Scientist: A phenylalanine stands out on one helix of this site, near two arginines, with a loop just beyond. The target is a rubrerythrin diiron-binding domain-containing protein from Bacillaceae, and the binder is a nanobody, numbered sequentially along its chain.

Target: MDVLTQVELHQLEELLRSEHAAAAKFRMYADYSSDQGVKKLCEQLADRHREHFIALMRQLPKSDTRIQ

Starting nanobody: QVQLQESGGGLVAAGGSLRLSCAASGNIFGIRLMGWYRQAPGKERELVASILLDFYINYADSVKGRFTISRDNAKNTVYLAMASLKPEDTAVYYCAAGNAGGADDLDNLAGEFEYWGQGTQVTVSS

Backbone model:
């Protein structure tokens, strides 16, 4: 997908913010957990949100000419 | 295309504070990554801090806890608040900026910087 509208670009940036916040939240929960099962689950969830963040980064245009 | 203008450098005593500013102008719509590099005499330029959008932040280990990067949501201006300054922080500080679209190594965004300022001198006296 090489062309995004201004609305789509804004939505993508808000999704990036949301995924970053979720990853940070689950990282914090893992750090505070004493139960190893809960700790591992929270670490996995944090990693998945980071993967989503990277996937969304791929959708950001490299050039202003790809934005409508 | 994009111009970066640093300000706020100067001479300060050890333990003191400075706040650097960098304003971006020109075709700035696609600028998502901003940051600060520094280069001391006889040394290689090094990344000090970066901010992607206004929330994804990285610092060099040597400045963590002492320096704070921030970015104004309404302005294309990035800031570096420097506290507890040491003589080792003496360097020319460069603002840098880039698009970062498609970046997939969030731990190493150095290759995503496209634009550079002229630099501002920071000198920390002992």
């Amino acid at each position: 997908m090489d062309v995004l509208t201004q609305v789509e670009l804004h939505q993508l940036e808000e999704l990036l913010r949301s995924e970053h916040a979720a990853a940070a939240k689950f990282r914090m929960y893992a750090d505070y957990s004493s139960d190893q099962g809960v700790k591992k689950l929270c670490e996995q969830l944090a990693d998945r949100h980071r993967e989503h963040f990277i996937a969304l980064m791929r959708q950001l245009p490299k050039s202003d000419t790809r934005i409508q | 295309q994009v111009q970066l203008q640093e300000s706020g450098g100067g001479l300060v005593a050890a333990g003191g504070s400075l706040r650097l500013s960098c304003a971006a102008s020109g075709n700035i719509f696609g600028i998502r990554l901003m940051g600060w590099y520094r280069q001391a005499p006889g040394k290689e330029r090094e990344l000090v801090a970066s901010i992607l959008l206004d929330f994804y932040i990285n610092y060099a280990d040597s400045v963590k806890g002492r320096f704070t990067i921030s970015r104004d949501n309404a302005k294309n201006t990035v800031y570096l608040a420097m506290a507890s300054l040491k003589p080792e922080d003496t360097a020319v500080y460069y603002c840098a900026a880039g698009n970062a679209g498609g970046a997939d190594d969030l731990d190493n965004l150095a290759g995503e910087f496209e634009y550079w300022g002229q630099g501002t001198q920071v000198t920390v006296s002992s």

Colleague: That is the target's Phe53. Every structure and binding effect we discuss is computed, not measured.

Scientist: What happens in the first round, with Tyr56 to Thr in the nanobody's CDR2?

Colleague: It is a large predicted loss. Tyrosine lies against the target's His20 and Phe53 and hydrogen-bonds to its Arg50. With threonine no reliable pose emerges, perhaps because such a short side chain cannot replace the ring.

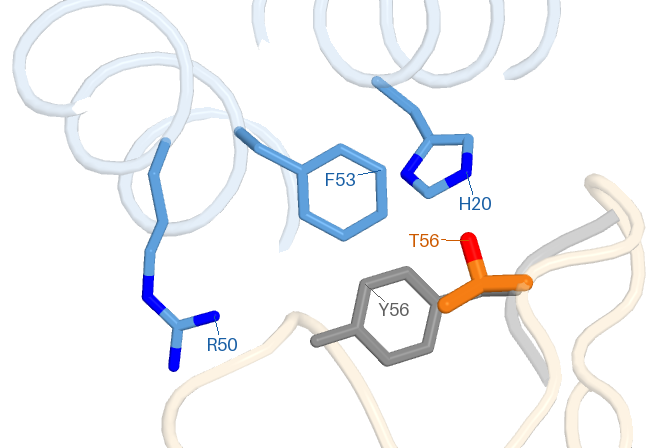
Tyr56 to Thr overlaid on the earlier pose near target His20, Arg50 and Phe53, with the old side chain gray, the new orange and the target blue. Only one of the repeated predictions is pictured each time, with dashes for its possible hydrogen bonds; the text follows the consensus of the predictions, so the two can differ.

Scientist: And Tyr56 to Arg?

Colleague: That is predicted to bind far worse, again without a trustworthy pose. Arginine has the reach but lacks an aromatic ring, and would probably put positive charge near the target's Arg50.

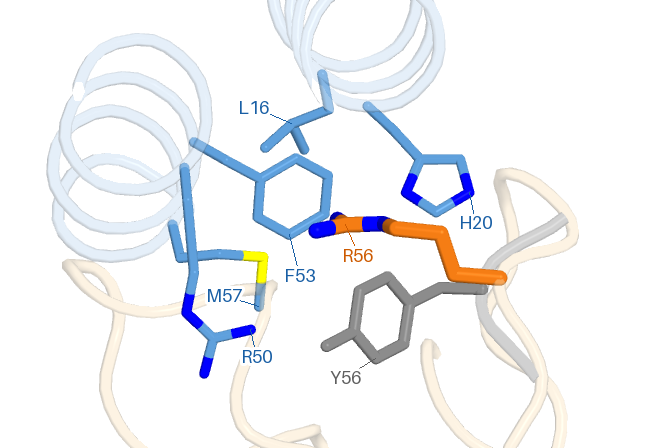
Tyr56 to Arg overlaid on the earlier pose, with target His20, Arg50 and Phe53.

Scientist: How about Leu52 to Val with Asp54 to Gly, both in CDR2?

Colleague: The pair ranks worse. Leucine touches the target's Phe53 and Met57, and aspartate forms a salt bridge with its Arg17. The variant cannot be placed confidently; shorter reach, the missing charge or both could be responsible.

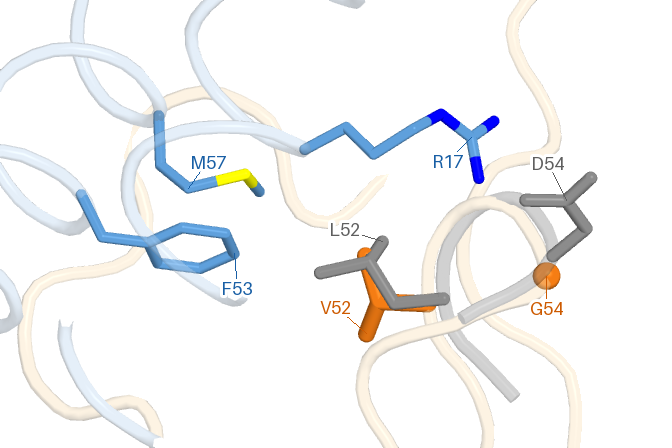
Leu52 to Val and Asp54 to Gly, with target Arg17, Phe53 and Met57.

Scientist: In CDR3, what does Asn99 to Glu do?

Colleague: Predicted affinity decreases. Asparagine hydrogen-bonds to the target's backbone at Pro61 and Lys62. Glutamate still touches Lys62 but bonds to the Ser63 backbone instead, and the nanobody's Phe29 leaves target Ile67. An amide can donate hydrogen bonds where a carboxylate cannot, which may matter along this loop.

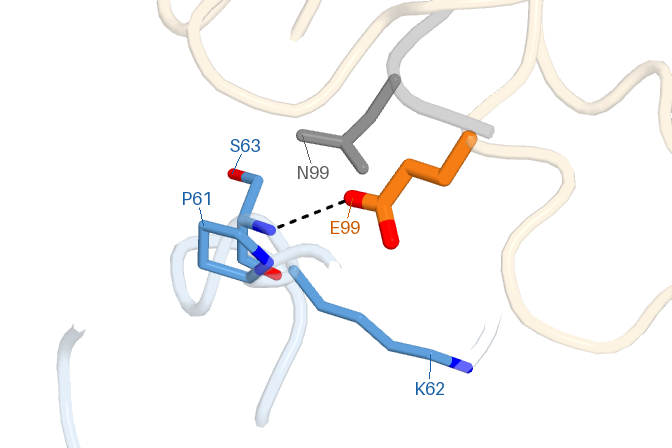
Asn99 to Glu beside target Pro61, Lys62 and Ser63.

Scientist: Further along CDR3, what about Leu106 to Pro?

Colleague: It is a predicted gain and enters the working design. Proline keeps leucine's contacts with the target's Arg50, Phe53 and Ile54 and adds Met57, while the nanobody's Asp105 gains a salt bridge to Arg50. Its rigid ring may settle CDR3 against the helix, apparently outweighing contacts lost by the nanobody's Leu52, Asn99 and Gly102.

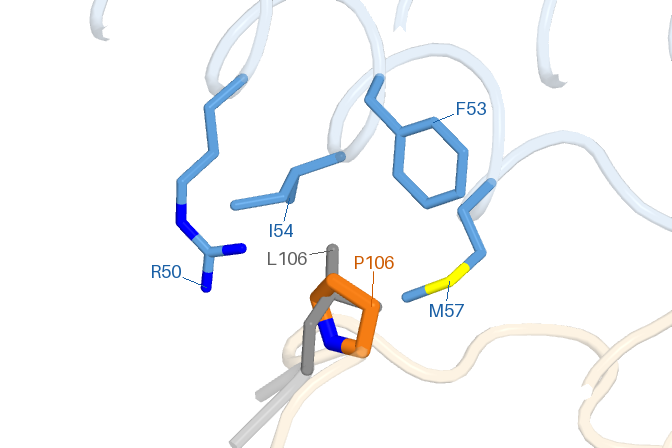
Leu106 to Pro with target Arg50, Phe53, Ile54 and Met57.

Scientist: From there, how does Tyr56 to Phe fare with Asp104 to Tyr?

Colleague: Together they are predicted to be damaging. Phenylalanine keeps the ring contacts but loses the hydrogen bond to the target's Arg50. In CDR3, aspartate rests against target Arg58, whereas tyrosine spreads over Phe53, Ile54 and Met57 and bonds to Arg58 through its backbone. The nanobody's Asp105 also loses its salt bridge. Weaker pairing with the arginines may be the cost, but neither swap is isolated.

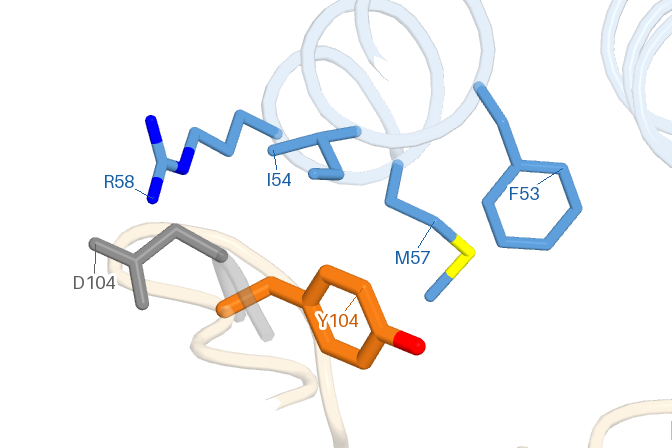
Asp104 to Tyr with target Phe53, Ile54, Met57 and Arg58.

Scientist: What about Phe29 to Arg, in CDR1?

Colleague: Predicted affinity is essentially unchanged, so phenylalanine stays. Its contact with the target's Gln6 gives way to arginine's with Ile67, with some gains and a loss elsewhere. The ring seems dispensable here.

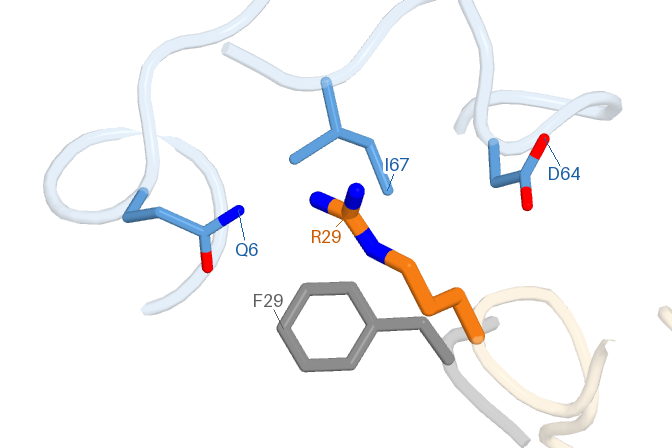
Phe29 to Arg near target Gln6, Asp64 and Ile67.

Scientist: And next door, Gly30 to Ser?

Colleague: It is predicted to be tolerated, with no real gain, and is not kept. Glycine only grazes the target's Asp64, while serine rests against it. The nanobody's Asp104 also pairs with target Arg58, without evident benefit.

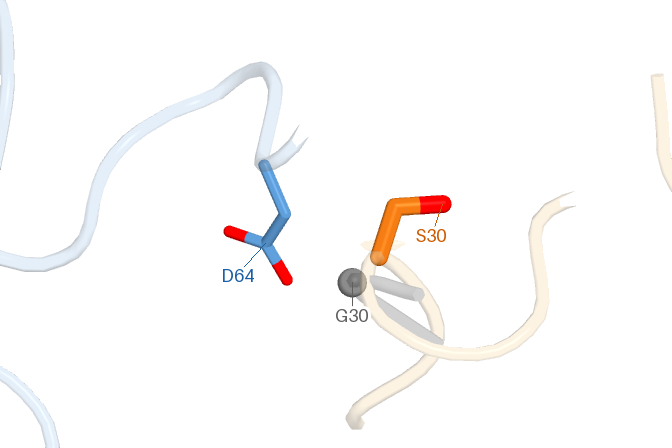
Gly30 to Ser beside target Asp64.

Scientist: What comes of Arg32 to Lys together with Asp54 to Arg?

Colleague: This variant is predicted to bind much worse. In CDR1, Arg32 lies on the target's Leu60 and Pro61 and hydrogen-bonds to the Pro61 backbone. The other swap replaces the salt-bridge partner of target Arg17 with a like charge. Repulsion is plausible, but with paired swaps and no dependable pose, the cause stays open.

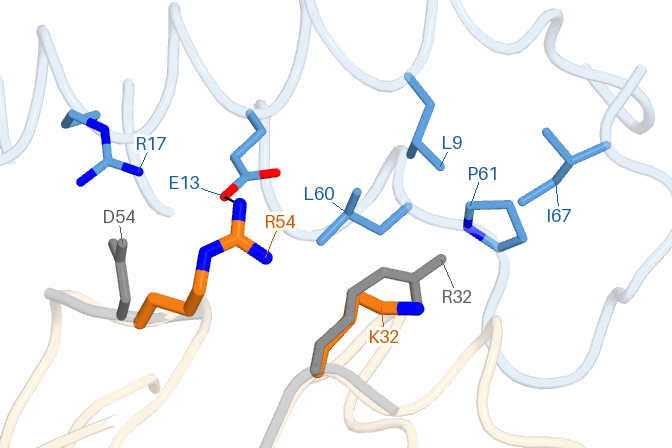
Arg32 to Lys and Asp54 to Arg, with target Arg17, Leu60 and Pro61.

Scientist: How does Phe29 to Lys do?

Colleague: It ranks about level, leaving the working design as it is. Phenylalanine sits against the target's Gln6 and lysine merely brushes it, so that contact probably contributes little.

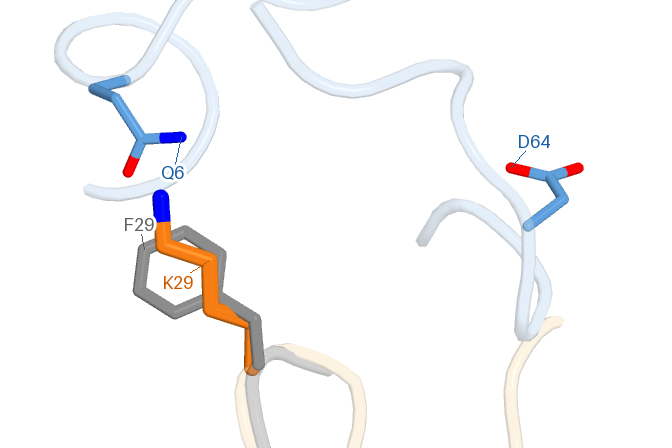
Phe29 to Lys near target Gln6 and Asp64.

Scientist: And Arg32 to Trp?

Colleague: Predicted affinity increases, and tryptophan joins Pro106 in the working design. It preserves arginine's contacts with the target's Leu60 and Pro61, including the hydrogen bond, and also reaches Leu9. The indole probably suits this nonpolar patch because it offers a broad surface while still carrying a hydrogen-bond donor. The nanobody's Phe29, Leu52 and Leu53 gain packing too.

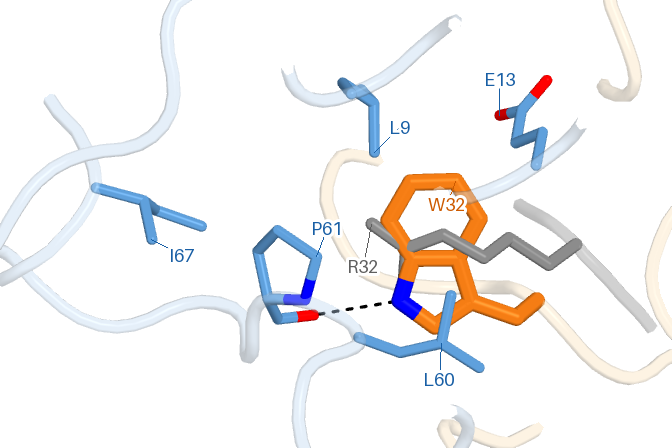
Arg32 to Trp with target Leu9, Leu60 and Pro61.

Scientist: Back in CDR3, what about Gly101 to Arg with Asp107 to Glu?

Colleague: The predicted loss is large. Glycine makes a backbone-to-backbone hydrogen bond with the target's Arg58; arginine instead touches Lys62 and bonds to the Ser63 backbone. Glutamate retains aspartate's salt bridge to target Arg50, while the nanobody's Pro106 loses target Met57. That casts suspicion on position 101, though this round cannot separate the swaps.

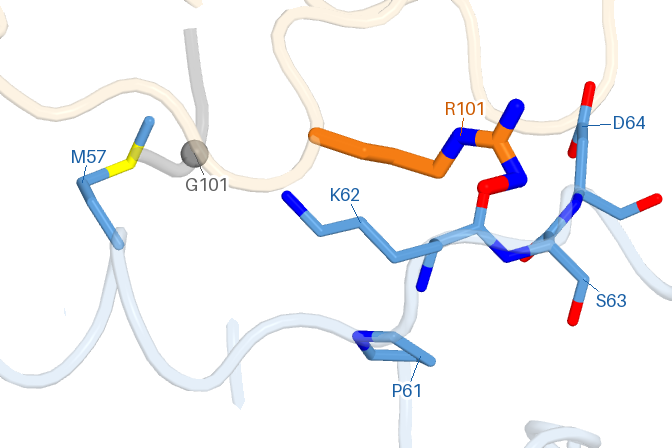
Gly101 to Arg near target Met57, Lys62 and Ser63.

Scientist: What does Gly101 to Ile do alone?

Colleague: It ranks far worse. The bond to the target's Arg58 disappears, isoleucine meets Leu60, and the pose shifts, with the nanobody's Trp32 leaving target Pro61 and bonding to Glu13. Both replacements suggest that glycine's small size or flexibility lets the backbones approach closely.

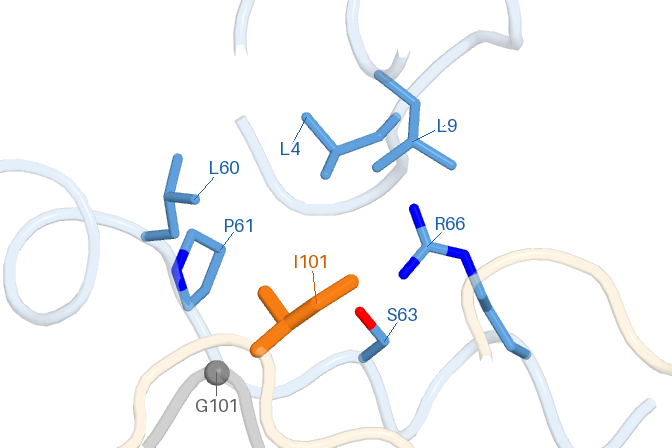
Gly101 to Ile, with the old binder overlaid on the new pose, near target Leu9, Leu60 and Pro61.

Scientist: And Tyr56 to Lys with Asp105 to Met?

Colleague: They are predicted to be severely damaging, and no convincing pose results. Both original residues engage the target's Arg50, and tyrosine also covers His20 and Phe53. Losing the ring fits the earlier rounds, but losing the acid may contribute.

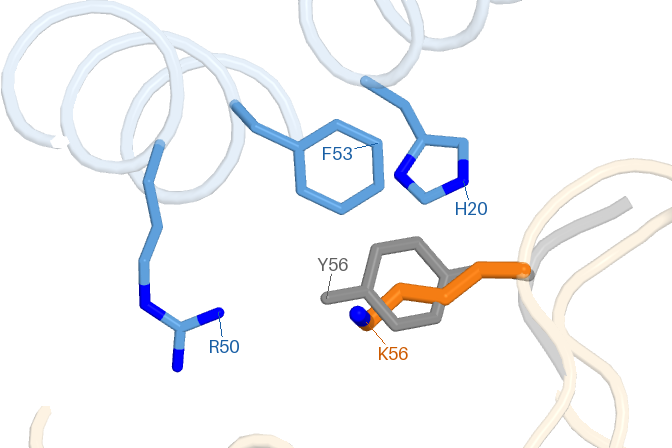
Tyr56 to Lys overlaid on the earlier pose, with target His20, Arg50 and Phe53.

Scientist: What about Gly30 to Tyr?

Colleague: The prediction hardly moves, so glycine stays. It skims the target's Pro61, Lys62 and Ser63, whereas tyrosine packs against them and Thr65, bonding to the Thr65 backbone. The nanobody's Phe29 loses target Pro61, which may offset the added contact.

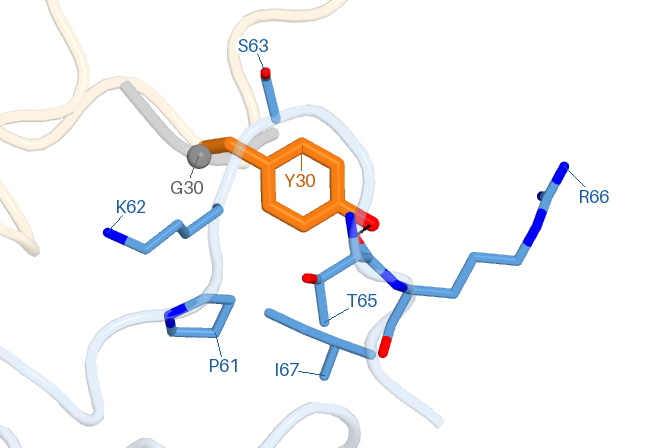
Gly30 to Tyr along target Pro61, Lys62, Ser63 and Thr65.

Scientist: And Phe29 to Lys combined with Gly30 to Ser?

Colleague: The pair is predicted to bind better and is kept. Position 29 trades the target's Pro61 and Ile67 for Asp64, which lysine touches and bonds to through its backbone. Serine goes beyond glycine's glancing contact, resting on Ser63 and hydrogen-bonding to Asp64's side chain and backbone. The nanobody's Ile28 also bonds to Asp64, its Trp32 reaches Ile67, and its Gly101 bonds to Lys62. Each swap alone was neutral before Trp32 arrived, so the gain may depend on their pairing, on tryptophan, or on both.

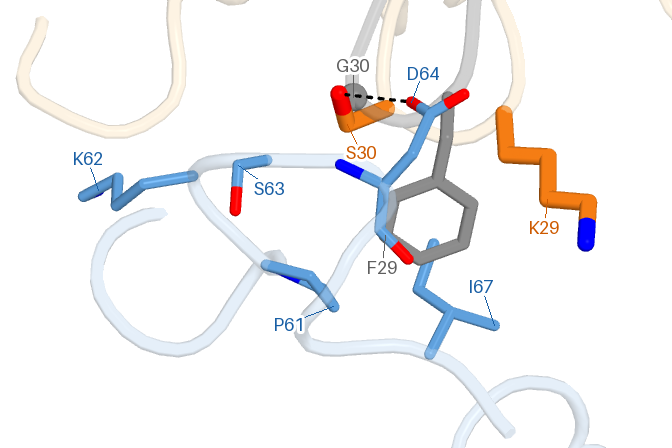
Phe29 to Lys and Gly30 to Ser, with target Pro61, Ser63, Asp64 and Ile67.

Scientist: Which design comes out best overall?

Colleague: This one, carrying Phe29 to Lys, Gly30 to Ser, Arg32 to Trp and Leu106 to Pro. It ranks far better than the start, with a confidently predicted interface.

Final nanobody: QVQLQESGGGLVAAGGSLRLSCAASGNIKSIWLMGWYRQAPGKERELVASILLDFYINYADSVKGRFTISRDNAKNTVYLAMASLKPEDTAVYYCAAGNAGGADDPDNLAGEFEYWGQGTQVTVSS

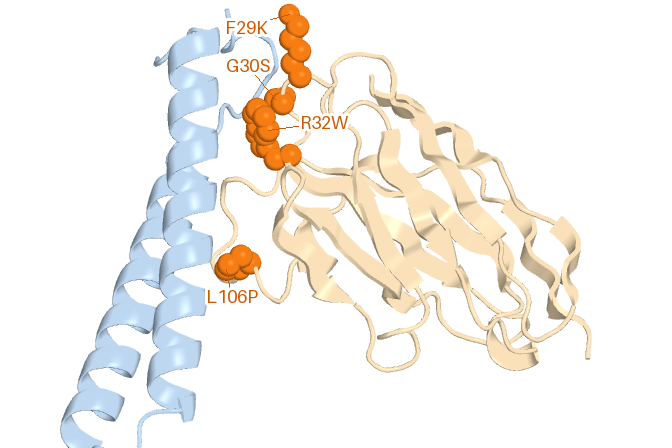
The final complex, with the target pale blue, the nanobody pale orange and side chains differing from the start as orange spheres.

Scientist: So what does this target want from a binder?

Colleague: The predictions favor nonpolar cover around the target's Phe53, supplied by the nanobody's Leu52, Phe55, Tyr56 and Pro106, and tryptophan at 32 against target Leu9, Leu60 and Pro61. Acids face the target's arginines: Asp54 at Arg17, Asp104 at Arg58, and Asp105 and Asp107 at Arg50, although none is swapped alone. Along the target's loop, they favor hydrogen bonding from Asn99 and Gly101, and from Lys29 and Ser30 together at Asp64.

They disfavor nonaromatic replacements for Tyr56, glutamate at 99 and bulk at 101, and every variant that removes one of those acids ranks worse. Extra packing alone, as with tyrosine at 30, need not bring a predicted gain.